# An antibody Fv against a DUF3253 protein, swap by swap

We began with an antibody Fv set against a DUF3253 domain-containing protein from Alphaproteobacteria, its heavy and light chains spanning helices and neighbouring loops. Every structure and outcome here came from computation, so treat them as plausible guesses rather than measurements.

The target: MSETIEDLVFRLASERGLGKTICPTEAAKAAAEQRGEEDWHGRLSDVRAAAVRLARRGKLAVYRKGKPVDPNNFKGIYRIGLPAPDAADETEPEAEAVITDAERSDGGDD

The starting design: VH: QVQLQESGPGLVKPSQTLSLTCSFSGFSFSTSGTGIGWIRQPSGKGLEWLAHIFYDDEKDYNPSLKSRLTISKDTSKNQVSLKITSVTAADTAVYFCARIAGGFFRNDSWGQGTLVTVSS VL: DIQMTQSTSSLSASVGDRVTITCRASQSILKSLNWYQQKPGKAVKLLIYWASILQSGVPSRFSGSGSGTDYTLTISSLQQEDFATYFCQQVVSVPWTFGQGTKLEIK

Co-folded model of the target and the binder:
Amino acid sequence: MSETIEDLVFRLASERGLGKTICPTEAAKAAAEQRGEEDWHGRLSDVRAAAVRLARRGKLAVYRKGKPVDPNNFKGIYRIGLPAPDAADETEPEAEAVITDAERSDGGDD
Amino acid sequence: QVQLQESGPGLVKPSQTLSLTCSFSGFSFSTSGTGIGWIRQPSGKGLEWLAHIFYDDEKDYNPSLKSRLTISKDTSKNQVSLKITSVTAADTAVYFCARIAGGFFRNDSWGQGTLVTVSS
Amino acid sequence: DIQMTQSTSSLSASVGDRVTITCRASQSILKSLNWYQQKPGKAVKLLIYWASILQSGVPSRFSGSGSGTDYTLTISSLQQEDFATYFCQQVVSVPWTFGQGTKLEIK
């Protein structure tokens, strides 16, 4: 029985450990492999949705350029990992340099 | 400072619906990752998780009681409610509400609890 | 459902002792384990989360360790105020489950 993509993403990030991250590609490849699929690209959107759900609950965090971002509003390259313990910053604005909308979505969550 | 307080009926007759309210202050229920859960403790026994609700209205229920449980929130009143239908003596317990912190799924602030007795 | 077992229900110790309380999960919980302190008439208090991270405001004499299925809470030098019941909780999957508790009695 294959684990859900959400459980898989959480397990991979947890095994990587505190202070470290995984990339969406490695999670998508793992999800495809568990399901006997040769093409992992179709799993990238599932991994992103799982990462967002996990981050909304505080179970994981989405990172860009080494900093946690608002899981409800981010674009571009990201990584997934355990949240930082109590010393975690308030969610930093999405790195404006990589998208046309430089405004951080966490304005409502700041 | 975060504070939570349970209120409930104290005494409920078997087959009735138990209604509990958690009133909270010192945090925003609109903050990402935040939730409130309900845990109960029968006299002299351990803790049993019942249900929780997150800021975005996602909910989970203990499968052993799922058909009897309803959790809801009213953010305008800073309240979360739990209903348990068709109660029996097995539902006699102290009922706690507790915040779920925005990281690492932990109940980092608890109410004092409210005793509910189901007596025929 | 994941069962959490605290094999010792009651433990007696003296002020100054090093005390270890254990918790075992029925399957791996990926360090998704919290420790709580409960005293009569008081709100339950979070001590440790993610198996080993100390909650803000908790004295440094408390520590946690473990991985997989086996976890421990350690009090390095027991104080009078530490008599209480201690519970572990897994939060890897719903339903979230607690150990049955270990009551620490101070002589």

Numbering ran sequentially along each chain. Heavy-chain CDR-H2 faced target Arg56 and Arg57, CDR-H3 reached from there to Asp86, and the light chain covered target Phe10, Leu18 and Leu82. Each round was compared with the best design so far, which we call the reference.

## Round 1

Heavy-chain Arg106 to His replaced a residue salt-bridged to target Asp86. As a variant of the reference, this was predicted to be a far weaker binder. No reliable pose emerged, but mostly neutral histidine probably could not sustain the charge pair.

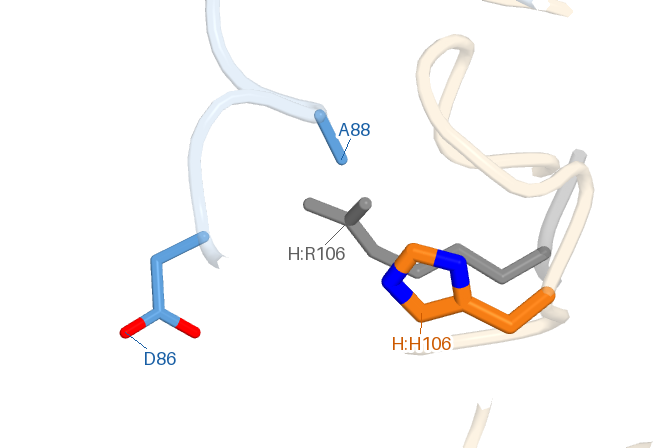
Heavy-chain Arg106 (gray) to His (orange), with target Asp86 and Ala88 (blue). Only one of the repeated predictions is pictured each time, with dashes for its possible hydrogen bonds; the text counts only contacts that most of the models share.

## Round 2

Heavy-chain Gly102 to Lys changed a CDR-H3 residue that grazed target Gly58. With this swap, binding was expected to increase, and it became the reference. Lysine brushed target Ala88 and Asp89, while heavy-chain Phe104 left target Leu82. Its positive charge plausibly suited this acidic loop.

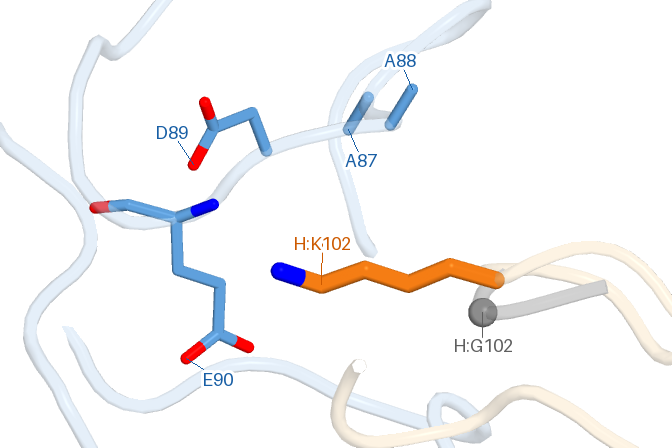
Heavy-chain Gly102 to Lys, with target Ala88, Asp89 and Glu90.

## Round 3

Light-chain Tyr49 to Ser altered a framework residue hydrogen-bonded to the backbone of target Asp86. In the model, this seemed strongly unfavorable to binding. Serine, presumably too short, held no steady contact, and heavy-chain Tyr55 lost its hydrogen bond to target Arg56's backbone.

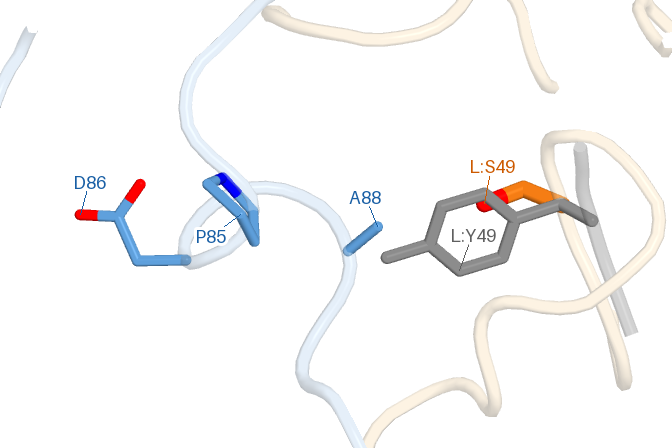
Light-chain Tyr49 to Ser, with target Pro85 and Asp86.

## Round 4

Heavy-chain Phe54 to Asn replaced a CDR-H2 ring resting against target Arg57. The variant showed reduced predicted binding. The pose shifted, and asparagine only skimmed target Arg56 and Arg57. A broad aromatic face probably supported arginine better than a small amide could.

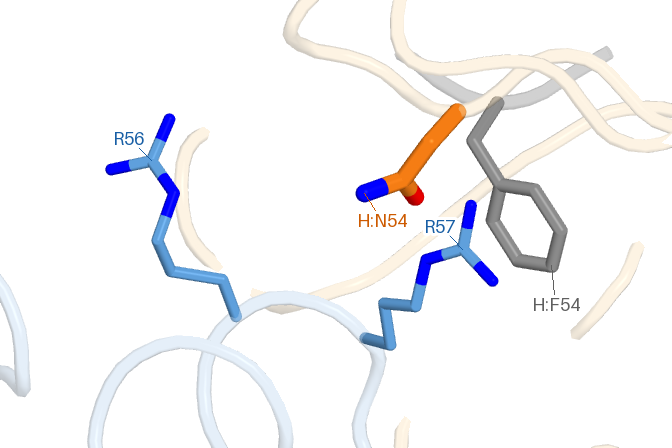
Heavy-chain Phe54 to Asn, with target Arg56 and Arg57.

## Round 5

Heavy-chain Lys102 to Met revisited the light contact with target Ala88 and Asp89. This was modelled as a weaker binder than the reference. Methionine, similarly long but neutral, found no lasting partner, suggesting that lysine's charge mattered.

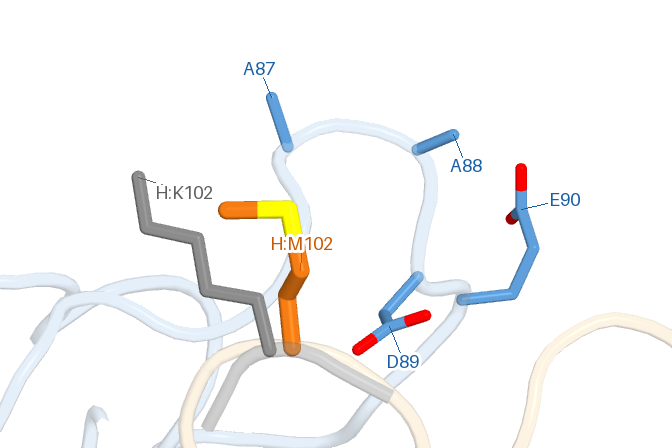
Heavy-chain Lys102 to Met, with target Ala88, Asp89 and Glu90.

## Round 6

Heavy-chain Glu58 to Arg came with light-chain Trp50 to Tyr. The glutamate had salt-bridged target Arg57, and the tryptophan had covered target Leu18 and Leu82. With both swaps, binding was expected to fall sharply.

Tyrosine kept both leucine contacts, but the new arginine sat near target Arg56 and Arg57. The pose moved, and heavy-chain Asp60 lost its bridge to target Arg57. Charge repulsion was a likely contributor, though neither swap was tested alone.

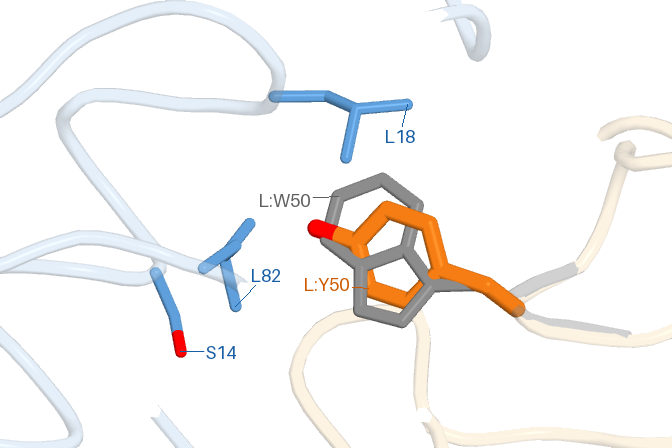
Light-chain Trp50 to Tyr, with target Ser14, Leu18 and Leu82, the old binder overlaid on the new pose.

## Round 7

Heavy-chain His52 to Tyr accompanied heavy-chain Phe105 to Val. The histidine had grazed target Arg57, while the phenylalanine had leaned on target Arg57 and Lys59. Together they seemed highly unfavorable to predicted binding. Without a trustworthy pose, contacts could not tell us why.

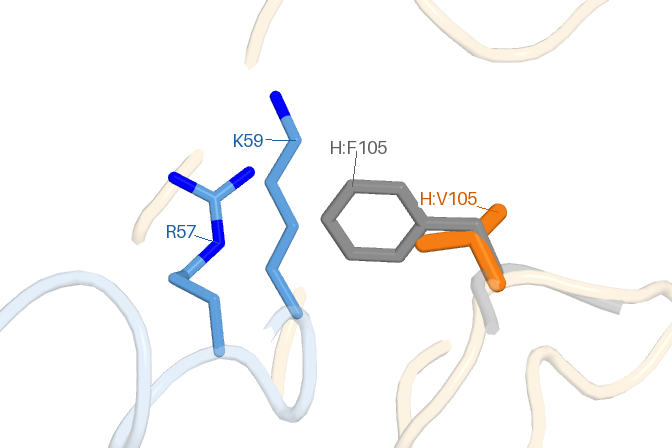
Heavy-chain Phe105 to Val, with target Arg57 and Lys59, the variant overlaid on the earlier pose.

## Round 8

Heavy-chain Arg106 to Asn returned to the salt bridge with target Asp86. The variant showed greatly reduced computed binding. Asparagine made no stable contact, although heavy-chain Gly103 gained a backbone hydrogen bond with target Gly58. Like histidine, it probably lacked the necessary reach and charge.

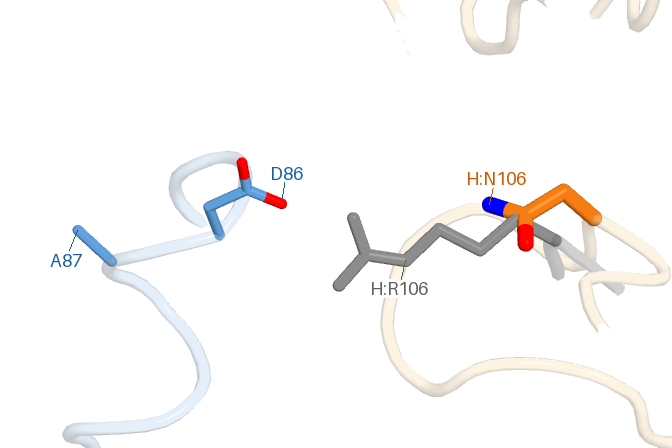
Heavy-chain Arg106 to Asn, with target Asp86 and Ala87.

## Round 9

Heavy-chain Phe54 to Asp put an acid where the ring had met target Arg57. This was predicted to be a weaker binder. Aspartate hardly reached that arginine and formed no salt bridge. As with asparagine, losing the ring's surface was the likely cost.

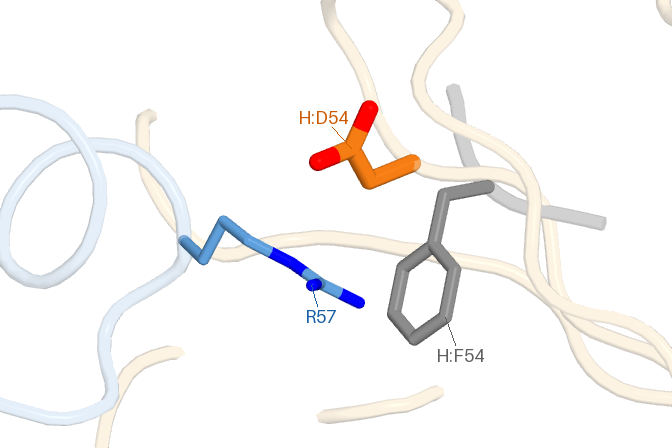
Heavy-chain Phe54 to Asp, with target Arg57.

## Round 10

Heavy-chain Gly103 to His was paired with light-chain Leu30 to Asp. The glycine had skimmed target Gly58 and Pro83, and the leucine had lain against target Phe10 and Arg11. With both in place, binding was expected to decrease.

In a shifted pose, histidine pressed against target Gly58 and Pro83, while aspartate merely brushed target Ser14. Heavy-chain Asp60 and Arg106 lost their salt bridges, though heavy-chain Asp56 gained one. The losses perhaps outweighed the gains, but neither swap could be singled out.

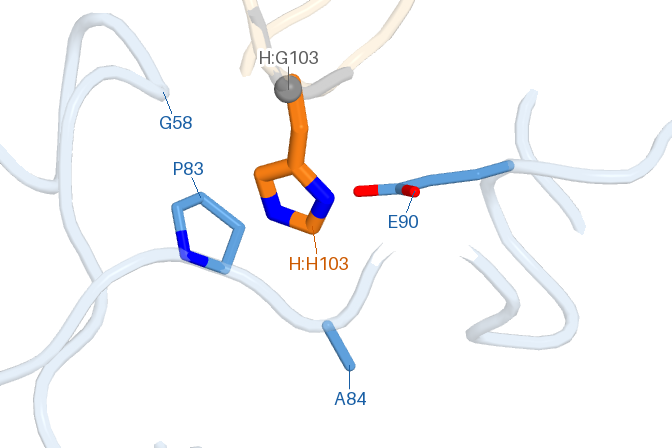
Heavy-chain Gly103 to His, with target Gly58 and Pro83, the old binder overlaid on the new pose.

## Round 11

Heavy-chain Ser32 to Ile replaced a CDR-H1 residue hydrogen-bonded to target Arg56's backbone. The swap seemed favorable to modelled binding and joined the reference. Isoleucine nestled against target Arg56 and Pro71, where nonpolar contact apparently more than repaid the lost hydrogen bond.

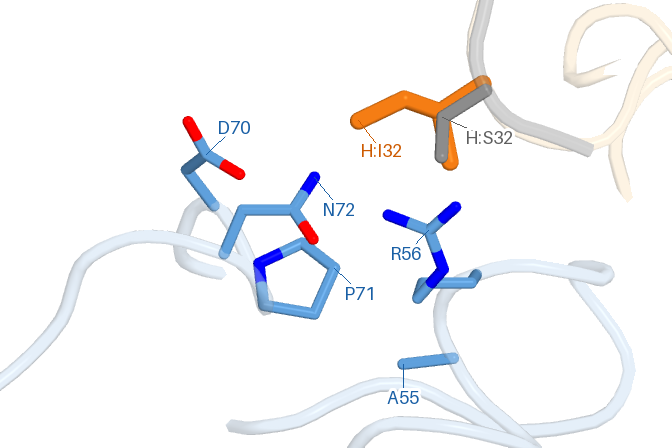
Heavy-chain Ser32 to Ile, with target Arg56 and Pro71.

## Round 12

Light-chain Val92 to Phe changed a CDR-L3 residue whose backbone hydrogen-bonded to target Lys59. The variant showed essentially unchanged predicted binding and was not kept. The pose shifted and the ring met target Phe10, perhaps trading one contact for another of similar worth.

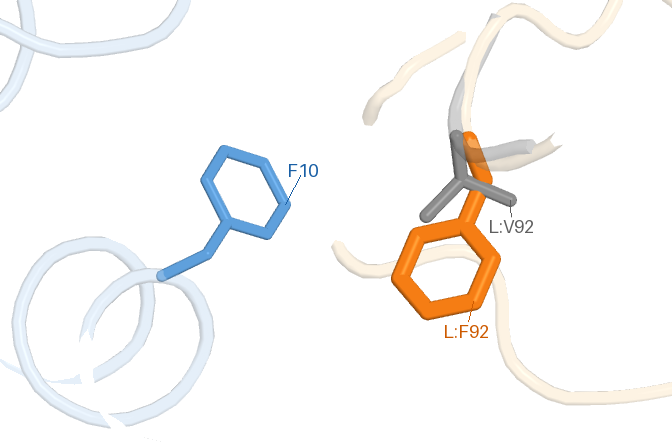
Light-chain Val92 to Phe, with target Phe10, the old binder overlaid on the new pose.

## Round 13

Light-chain Ser32 to Leu enlarged a CDR-L1 residue that just reached target Phe10. This was computed to be a far weaker binder. Leucine settled against Phe10, but light-chain Trp50 lost its own contact with that ring. The added bulk may have displaced a better partner.

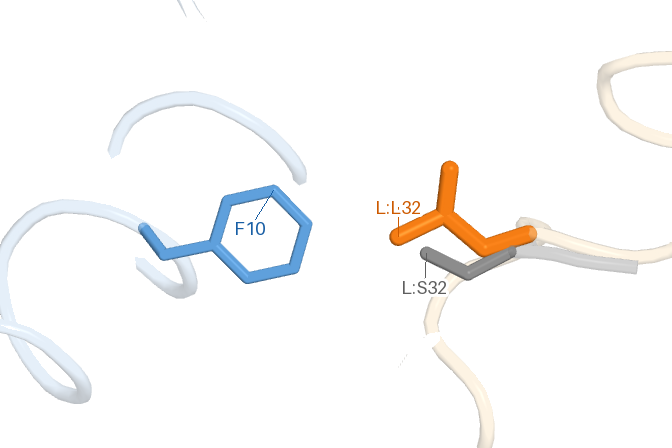
Light-chain Ser32 to Leu, with target Phe10.

## Round 14

Heavy-chain Gly103 to Thr came with heavy-chain Phe105 to Leu. The glycine had grazed target Gly58 and Pro83, and the ring had rested on target Arg57 and Lys59. With the pair, binding was expected to increase, and both entered the reference.

The pose shifted, with threonine against target Pro83 and leucine against target Lys59. Heavy-chain Phe104 gained a backbone hydrogen bond with target Gly58. Target Arg57 switched its salt bridge from heavy-chain Asp60 to Asp56, and heavy-chain Tyr55 lost its hydrogen bond. The loop may have seated better, though we could credit only the pair.

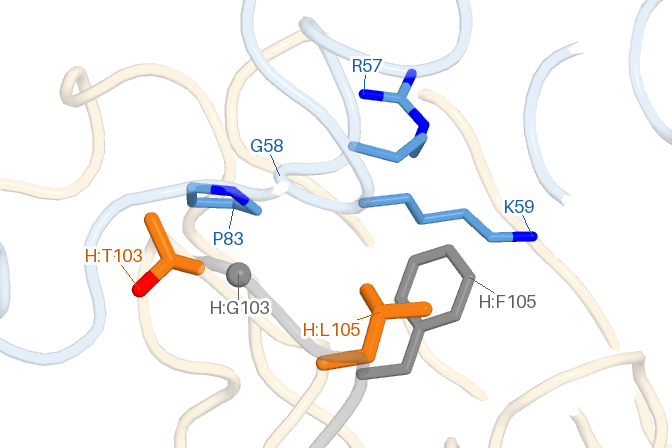
Heavy-chain Gly103 to Thr and Phe105 to Leu, with target Arg57, Gly58, Lys59 and Pro83.

## Round 15

Light-chain Ser32 to Met accompanied light-chain Trp50 to Val. The serine had brushed target Phe10, while the tryptophan had spanned target Phe10, Ser14, Leu18 and Leu82. The combination seemed unfavorable to predicted binding. Methionine lay against target Phe10, but valine made no consistent contact. Uncovering that patch plausibly hurt, although the swaps were not separated.

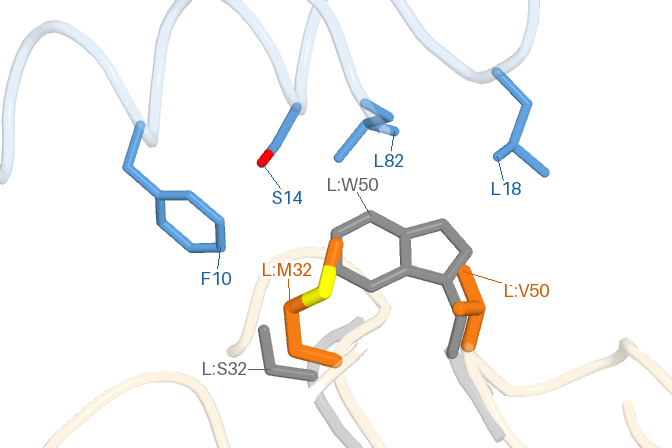
Light-chain Ser32 to Met and Trp50 to Val, with target Phe10, Ser14, Leu18 and Leu82.

## Round 16

Heavy-chain Asp56 to Tyr replaced an acid salt-bridged to target Arg56 and Arg57. The variant showed reduced modelled binding. Tyrosine rested on target Asn72 and hydrogen-bonded to it. Heavy-chain Glu58 and Asp60 picked up bridges to the two arginines, apparently without fully compensating.

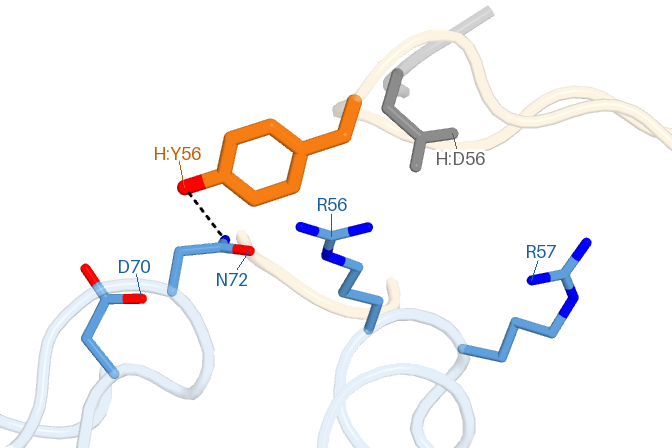
Heavy-chain Asp56 to Tyr, with target Arg56, Arg57 and Asn72.

## Round 17

Light-chain Ser32 to Gly removed the small side chain skimming target Phe10. With this swap, binding was expected to decrease. Glycine kept no steady contact and may have loosened the loop. Serine thus seemed to fit a spot where both more and less bulk carried a cost.

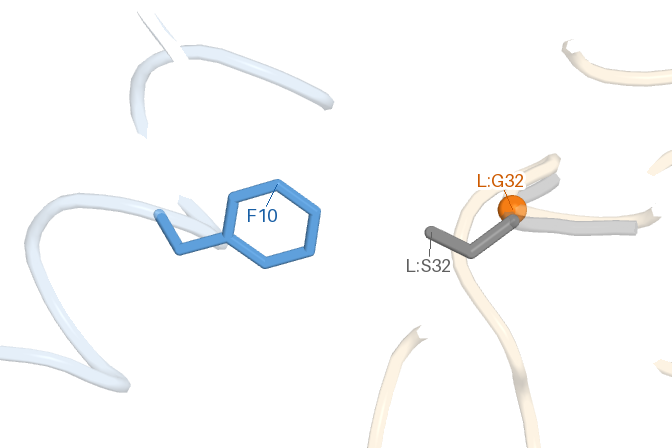
Light-chain Ser32 to Gly, with target Phe10.

## What this target wanted

The best design came from round 14 and carried heavy-chain Ser32 to Ile, Gly102 to Lys, Gly103 to Thr and Phe105 to Leu. It was predicted to bind far better than the start, with a confidently modelled interface.

Its sequence: VH: QVQLQESGPGLVKPSQTLSLTCSFSGFSFSTIGTGIGWIRQPSGKGLEWLAHIFYDDEKDYNPSLKSRLTISKDTSKNQVSLKITSVTAADTAVYFCARIAKTFLRNDSWGQGTLVTVSS VL: DIQMTQSTSSLSASVGDRVTITCRASQSILKSLNWYQQKPGKAVKLLIYWASILQSGVPSRFSGSGSGTDYTLTISSLQQEDFATYFCQQVVSVPWTFGQGTKLEIK

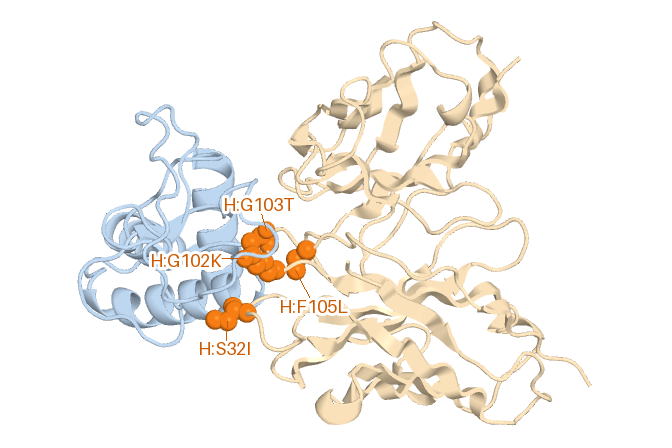
The final complex, with the target pale blue, the binder pale orange and side chains changed from the start as orange spheres.

Around target Arg56 and Arg57, the predictions favored an acid at heavy-chain 56, an aromatic ring at 54 and nonpolar isoleucine at 32. In CDR-H3, they favored lysine at 102 near the target's acidic loop, Thr103 with Leu105 flanking the untested Phe104, and arginine at 106, although its salt bridge was absent from the final interface.

On the light chain, they favored Tyr49 reaching the target backbone and a small serine at 32. Light-chain Trp50 and Leu30 covered the target's nonpolar patch, though their support came only from paired swaps. The predictions argued against shortening these contact residues, neutralizing heavy-chain 102 or 106, crowding target Phe10 from light-chain 32 and, more tentatively, facing the target's arginines with another positive charge.